Nanobody variants against a bacterial ArsR-family regulator

The starting design is a 119-residue nanobody that sits against a largely helical, positively charged patch of its target, a bacterial transcriptional regulator of the ArsR family. All structures and binding outcomes here are computed, and none has been measured in an experiment.

Target: MADAQLDALGDANRRQILRLLADGGRSVQEISDALPISRPAVSRHLKLLRGAGLVVEERQGTRRIHRLHDRGVDAVRNYLSELWGEGRS

Starting design: QLQLVESGGGLVQPGGSLRLSCEASGFTFSDNDNFWYRQAPGKQRELVAFISEDGDKWYADSVKGRFTISRDNAKNTVYLQMNSLRPEDTAIYYCVTYRIRGGNEKEYWGKGTPVTVSS

Modelled complex:
Amino acid sequence: MADAQLDALGDANRRQILRLLADGGRSVQEISDALPISRPAVSRHLKLLRGAGLVVEERQGTRRIHRLHDRGVDAVRNYLSELWGEGRS
Amino acid sequence: QLQLVESGGGLVQPGGSLRLSCEASGFTFSDNDNFWYRQAPGKQRELVAFISEDGDKWYADSVKGRFTISRDNAKNTVYLQMNSLRPEDTAIYYCVTYRIRGGNEKEYWGKGTPVTVSS
């Protein structure tokens, strides 16, 4: 279901977080250092992104690393294809 | 349904201390982040302290070193210990949490507990 992913993508800060994660996994502190968003706000955005299936969290020693989910956008991709693409073969 | 009830506010002299409590009912705090906001008369709300579900803590620069957030999951309660209080700490203090399911978020606010720091 694409609704959760679409809602999560509707925020500019969450999209900036996703762009940062495209270059590799990051901790909450690393994201907060790179963007003009406080650490509590980053934590909240990451929970929304994880809840939508767009981001996964891994424990790496004492740090929690966030990465893009390999297949996180599949529902959105399919939804957009249904609206603006050819029908399914 | 979730309710948040703050307590522990009051009138205190500069340099004094207060301990605010926020108890949740109808819901368990585990798996949630907890926030303390404050709002002084004529000013915008500001976040002053945060504790993540994992226990990671954050403080605004204006209160760092003076305020301490903590959580007792067994009592379903979050605390804000406020030391070395200043007149500029005068505000209504709000306990806040967000429930996040999938890509959806619902925010819950307490009614607020007033703190006045005055000589």
């Amino acid at each position: 279901m694409a609704d959760a992913q679409l809602d999560a993508l509707g925020d500019a800060n969450r999209r900036q977080i996703l762009r940062l994660l495209a270059d590799g996994g990051r901790s909450v502190q690393e994201i907060s250092d790179a963007l003009p968003i406080s650490r509590p706000a980053v934590s909240r955005h990451l929970k929304l992104l994880r809840g939508a299936g767009l981001v996964v969290e891994e424990r790496q020693g004492t740090r929690r690393i966030h990465r893009l989910h390999d297949r996180g956008v599949d529902a959105v991709r399919n939804y957009l294809s249904e609206l603006w693409g050819e029908g399914r073969s | 349904q979730l309710q948040l009830v703050e307590s522990g506010g009051g009138l205190v002299q500069p340099g004094g201390s207060l301990r605010l409590s926020c108890e949740a009912s109808g819901f368990t705090f585990s798996d949630n982040d907890n926030f303390w906001y404050r709002q002084a008369p004529g000013k915008q709300r500001e976040l002053v302290a945060f504790i993540s579900e994992d226990g990671d803590k954050w403080y605004a620069d204006s209160v760092k070193g003076r305020f301490t957030i903590s959580r007792d999951n067994a009592k379903n309660t979050v605390y804000l210990q406020m030391n070395s209080l200043r007149p500029e700490d005068t505000a209504i203090y709000y306990c806040v949490t967000y429930r996040i399911r999938g890509g959806n978020e619902k925010e819950y606010w307490g009614k607020g507990t007033p703190v006045t720091v005055s000589s």

Numbering runs sequentially along each chain, not by an antibody scheme, and substitutions are always in the binder. In CDR1, D33 meets the target's S43 and K47. In CDR2, E53, D54 and D56 form salt bridges with the target's K47, R64 and R39, respectively. The binder's L47, F50 and W58 gather around the target's P40, while Y98, I100 and E105 of CDR3 cover the target's R44, K47 and L48. Each variant is built on and compared with the incumbent, the best design so far.

N104Y moves predicted binding upward. The asparagine only grazes the target's D7 and L48. The tyrosine rests on the target's A4 and D7 and hydrogen bonds to D7 and the backbone of D3 and A4, so its longer reach probably adds an anchor. This variant becomes the incumbent.

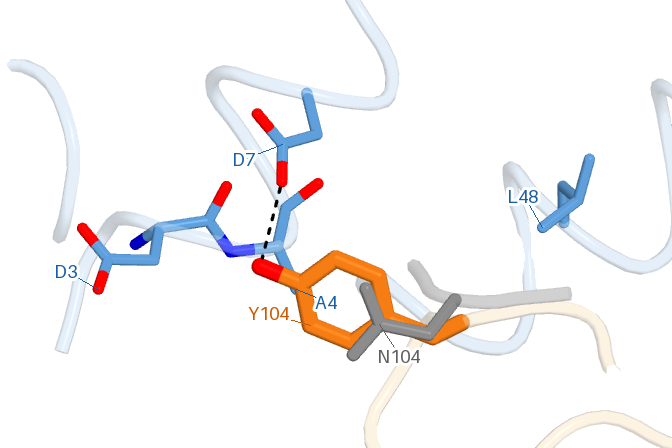
N104Y beside the target's D3, A4, D7 and L48, with the old side chain gray, the new one orange and target residues blue. Here and below, any dashes link polar atoms that lie close in one sampled model; the text counts only contacts that most of the models share.

D33F appears to impair predicted binding severely. Aspartate hydrogen bonds to the target's S43 and lies against K47, whereas the variant has no reliable pose. A bulky, nonpolar ring plausibly fits this polar spot poorly.

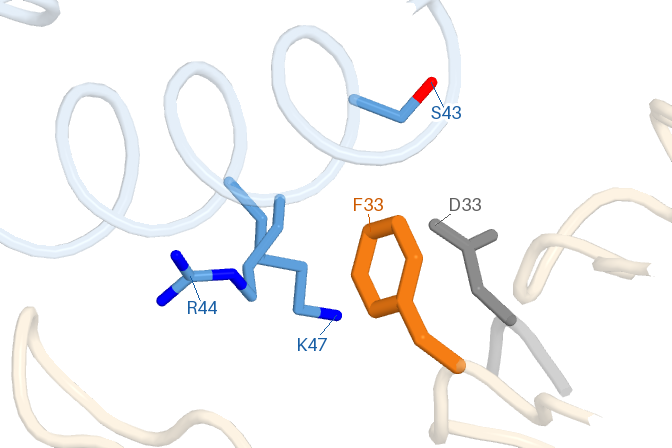
D33F with the target's S43, R44 and K47.

If the binder takes on F50V, W58Y, Y98F and G103A, its engagement is expected to be greatly impaired. In the incumbent, the three aromatics cover the target's R39, P40, S43 and R44, and the glycine skims the surface near target G51. The variant cannot be placed with confidence, and no one substitution can be blamed.

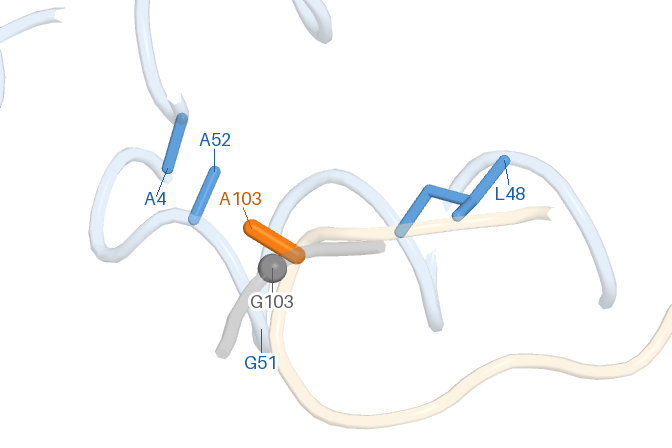
G103A with the target's A4, L48, G51 and A52.

The I100V variant's computed affinity improves over the incumbent's, and it takes over. Both side chains nestle against the target's K47 and L48, so the contacts do not explain the gain. Valine, one carbon smaller, may simply fit more comfortably.

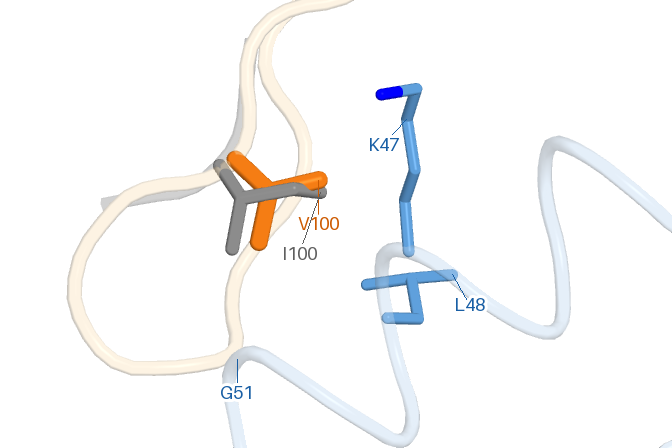
I100V with the target's K47, L48 and G51.

Combining F35L, D54E, G102S and Y104T is predicted to be a setback. Leucine loosens the packing on the target's R44, glutamate trades a salt bridge with target R64 for one with R50, and serine makes little contact. Threonine gives up the tyrosine's whole anchor, a plausible contributor that this variant does not isolate.

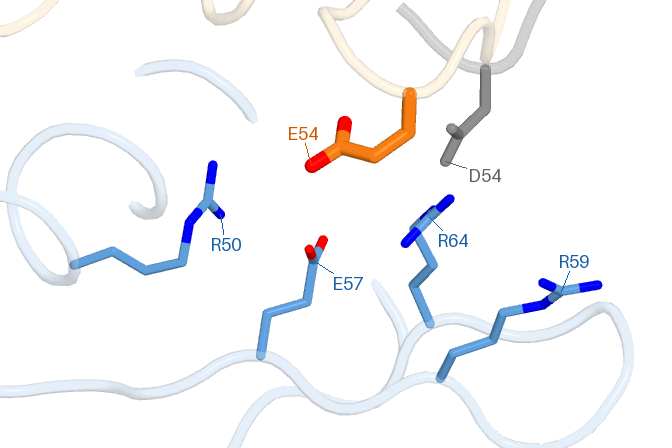
D54E with the target's R50, E57, R59 and R64.

D56S sends predicted binding downward. The salt bridge to the target's R39 becomes a hydrogen bond. Although the binder's E53 gains a bridge to target R50, the result suggests that R39 is better served by a charged partner than a neutral hydroxyl.

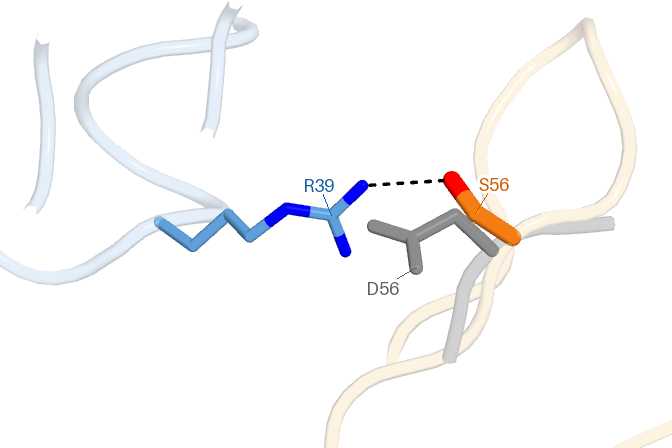
D56S with the target's R39.

D54Y appears to have little effect on modelled binding, so the incumbent stays. Tyrosine loses the salt bridge to the target's R64 but still leans on that residue, and adds packing and a hydrogen bond with target E57. The binder's D56 also loses its bridge to target R39. Gains and losses may roughly cancel.

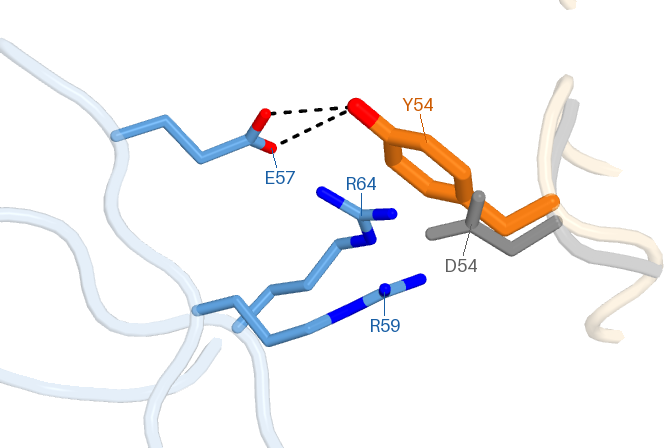
D54Y with the target's E57, R59 and R64.

With E105G, engagement is expected to be sharply impaired. Glutamate pairs its charge with the target's R44 and lays its carbon stem against L48. Glycine has no side chain for either job, and the binder's Y98 also loses its hydrogen bond to R44, so the glutamate probably helps organize this region.

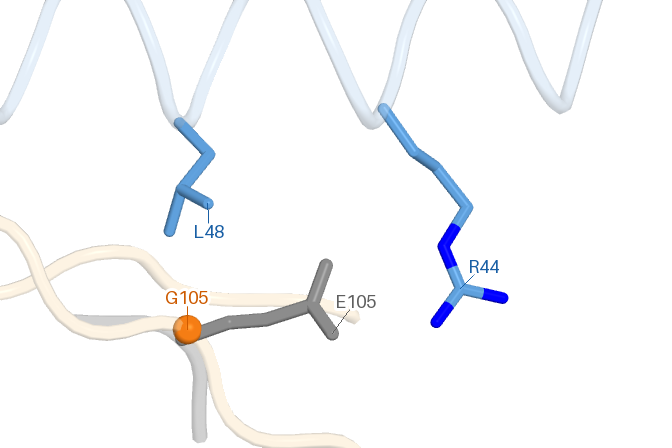
E105G with the target's R44 and L48.

The K57T variant's computed affinity is on par with the incumbent's, and it is not kept. Both residues hydrogen bond to the target's R39 through the backbone, which likely explains why the side chain matters little.

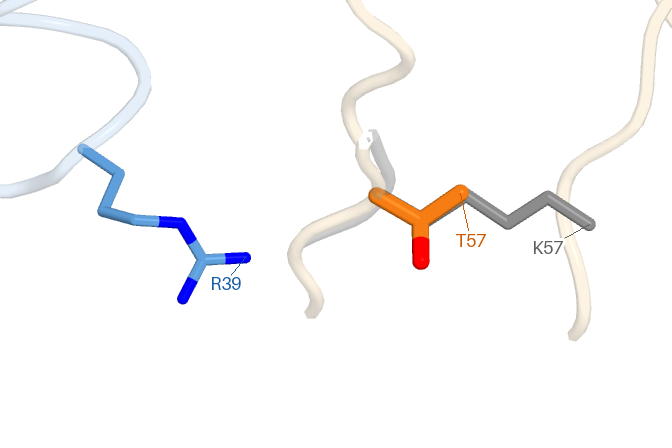
K57T with the target's R39.

Together, D33L, V100Y, Y104R and E107W are predicted to be a major setback. The first three replace residues that engage the target's S43, K47, L48 and N-terminal helix, while E107 only brushes target R44. No dependable pose emerges, so new contacts cannot be read or the effects separated.

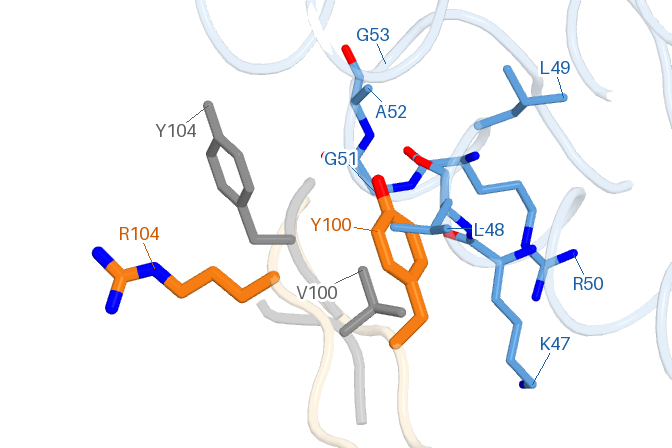
V100Y and Y104R, laid onto the incumbent's pose, with the target's K47 through G53.

D33Y takes predicted binding steeply downward. As with phenylalanine, the pose becomes uncertain. Adding a hydroxyl to the ring is no rescue, which suggests that the spot beside the target's S43 and K47 needs aspartate's small size, its charge, or both.

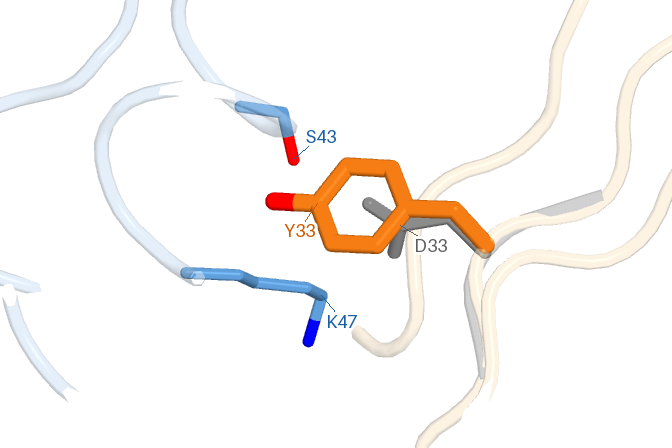
D33Y, laid onto the incumbent's pose, with the target's S43 and K47.

Y98P appears to impair modelled binding. Proline still touches the target's R44 but loses the hydrogen bond, and a new salt bridge from the binder's E107 to R44 does not compensate. The cost may come from removing the broad aromatic ring or from constraining the backbone.

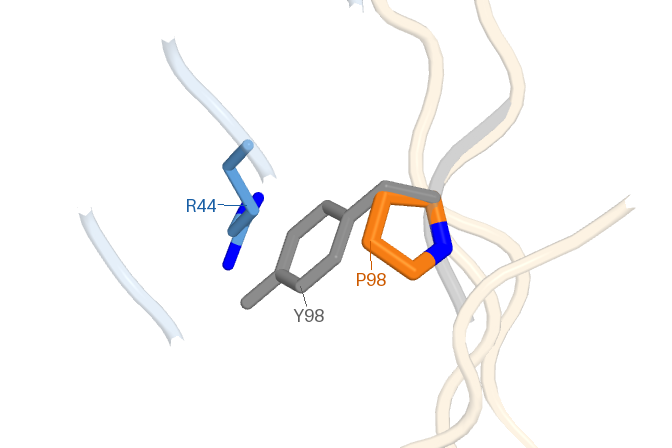
Y98P with the target's R44.

If the binder takes on G103Y, its predicted engagement suffers badly. In the incumbent, the glycine's backbone hydrogen bonds to that of the target's G51. Tyrosine instead settles on target A4, while the binder's Y104 loses its packing there and its hydrogen bond to target D7. The new ring seems to displace its neighbor.

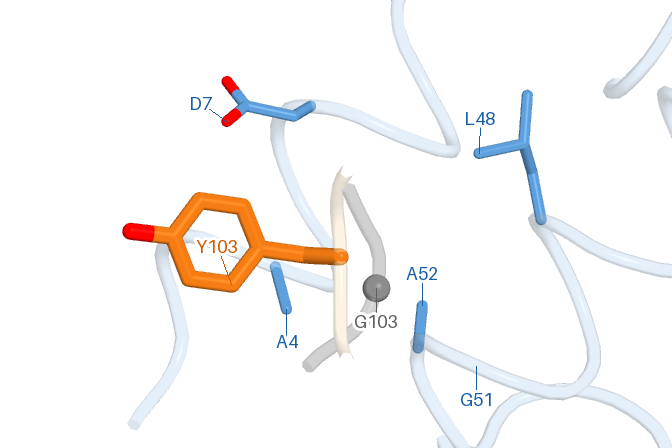
G103Y with the target's A4, D7, L48, G51 and A52.

The G102A variant's computed affinity falls far below the incumbent's. The glycine makes only glancing contact with the target's A4 and G51, and the variant has no trustworthy pose, so contacts offer little explanation. The loop may need a backbone shape that glycine adopts more easily.

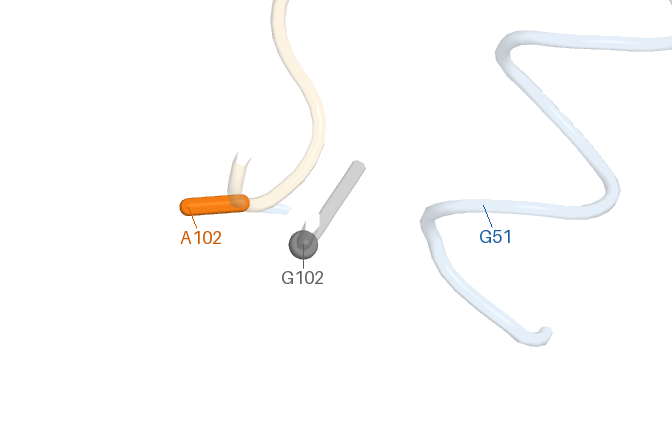
G102A with the target's G51.

D54E alone is predicted to be a wash and is not carried forward. Glutamate preserves the packing and salt bridge with the target's R64, though it comes near the like charge of target E57. The extra length seems tolerable.

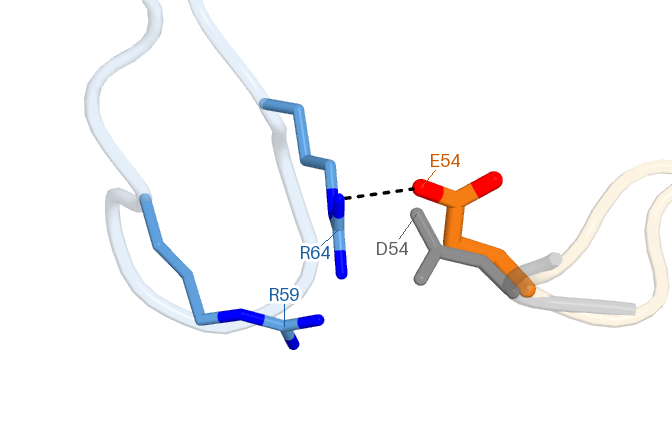
D54E with the target's R59 and R64.

V100W shifts predicted binding far downward. Tryptophan contacts the target's K47 and L48 as valine does, but the binder's E105 loses its packing on L48. Crowding is a reasonable inference, consistent with valine's advantage over isoleucine.

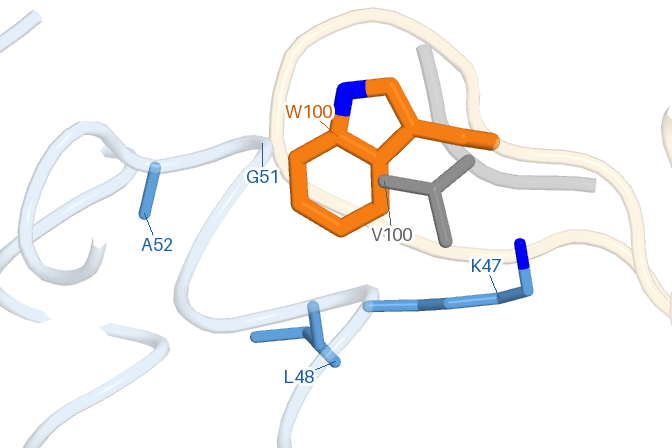
V100W with the target's K47, L48, G51 and A52.

The combination of D54Y, Y98F, V100I and E105G appears to weaken modelled binding greatly. The first three still pack against the target, but the salt bridges from binder positions 54, 56 and 105 disappear. E105G is a suspect given its result alone, and V100I undoes an earlier gain, though their shares are unknown.

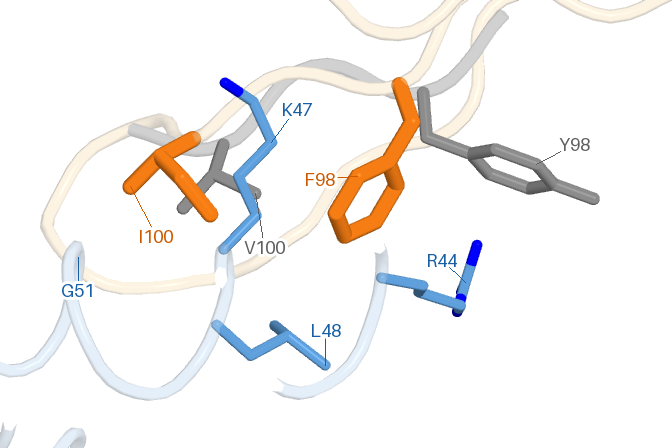
V100I and Y98F with the target's R44, K47, L48 and G51.

With Y98F alone, engagement is expected to be preserved, and the incumbent stands. Phenylalanine drops the hydrogen bond to the target's R44 but keeps the packing. Set beside the proline result, this suggests that the aromatic ring matters more than its hydroxyl.

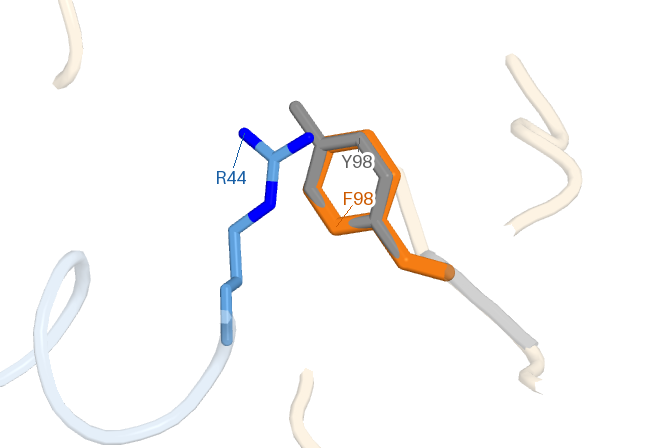
Y98F with the target's R44.

For the variant carrying F29L, E53D, D54Y and K57T, computed affinity improves over the incumbent's, and all four are kept. Position 29 has no stable target contact before or after. D53 retains the salt bridge to the target's K47 but loses the one E53 makes with R64, Y54 lies against target R64 without a bridge, and T57 keeps the backbone bond to target R39. These contacts do not explain the gain. D54Y and K57T are each about neutral alone, so it may arise from F29L, E53D or the combination.

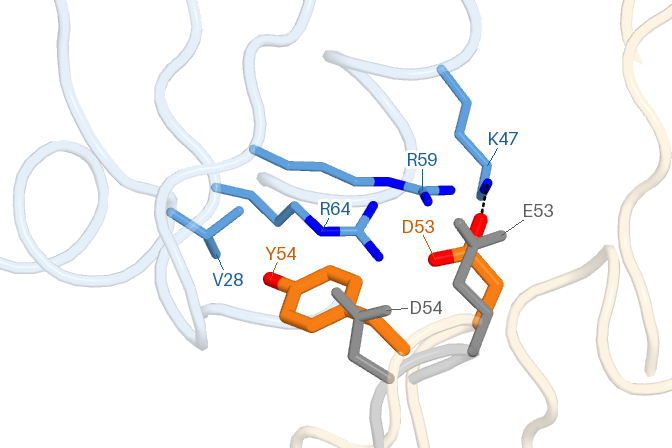
E53D and D54Y with the target's V28, K47, R59 and R64.

That variant is the best overall. It carries F29L, E53D, D54Y, K57T, I100V and N104Y, has a confidently modelled interface, and is predicted to bind far better than the start.

Final design: QLQLVESGGGLVQPGGSLRLSCEASGFTLSDNDNFWYRQAPGKQRELVAFISDYGDTWYADSVKGRFTISRDNAKNTVYLQMNSLRPEDTAIYYCVTYRVRGGYEKEYWGKGTPVTVSS

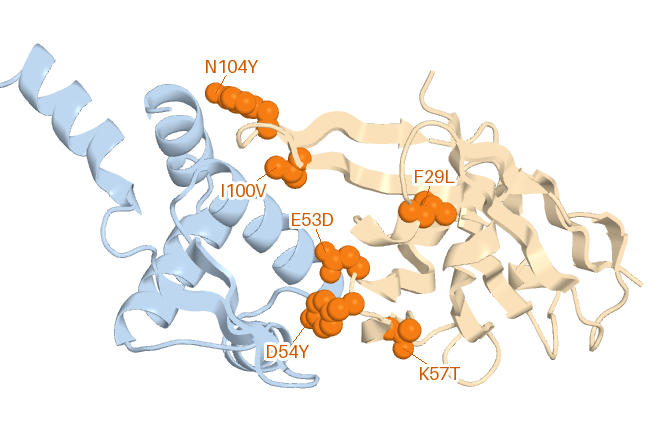
The final complex, with the target pale blue, the binder pale orange and side chains that differ from the start as orange spheres.

Against this target, the predictions favor a binder that meets the basic surface with well-placed acids: D33 beside the target's S43 and K47, D56 at target R39, and E105 at target R44 and L48. In CDR3 they favor an aromatic ring at 98, a compact valine at 100, glycines at 102 and 103, and a tyrosine at 104 that reaches the target's N-terminal helix. The binder's F50 and W58 cover target P40, and an acid at 53 pairs with target K47, though none of these is tested alone. Binder positions 54 and 57 are more forgiving. The predictions argue against aromatic rings at 33, bulk at 100, proline at 98, added side chains on the glycine pair, and removing the acids at 56 and 105.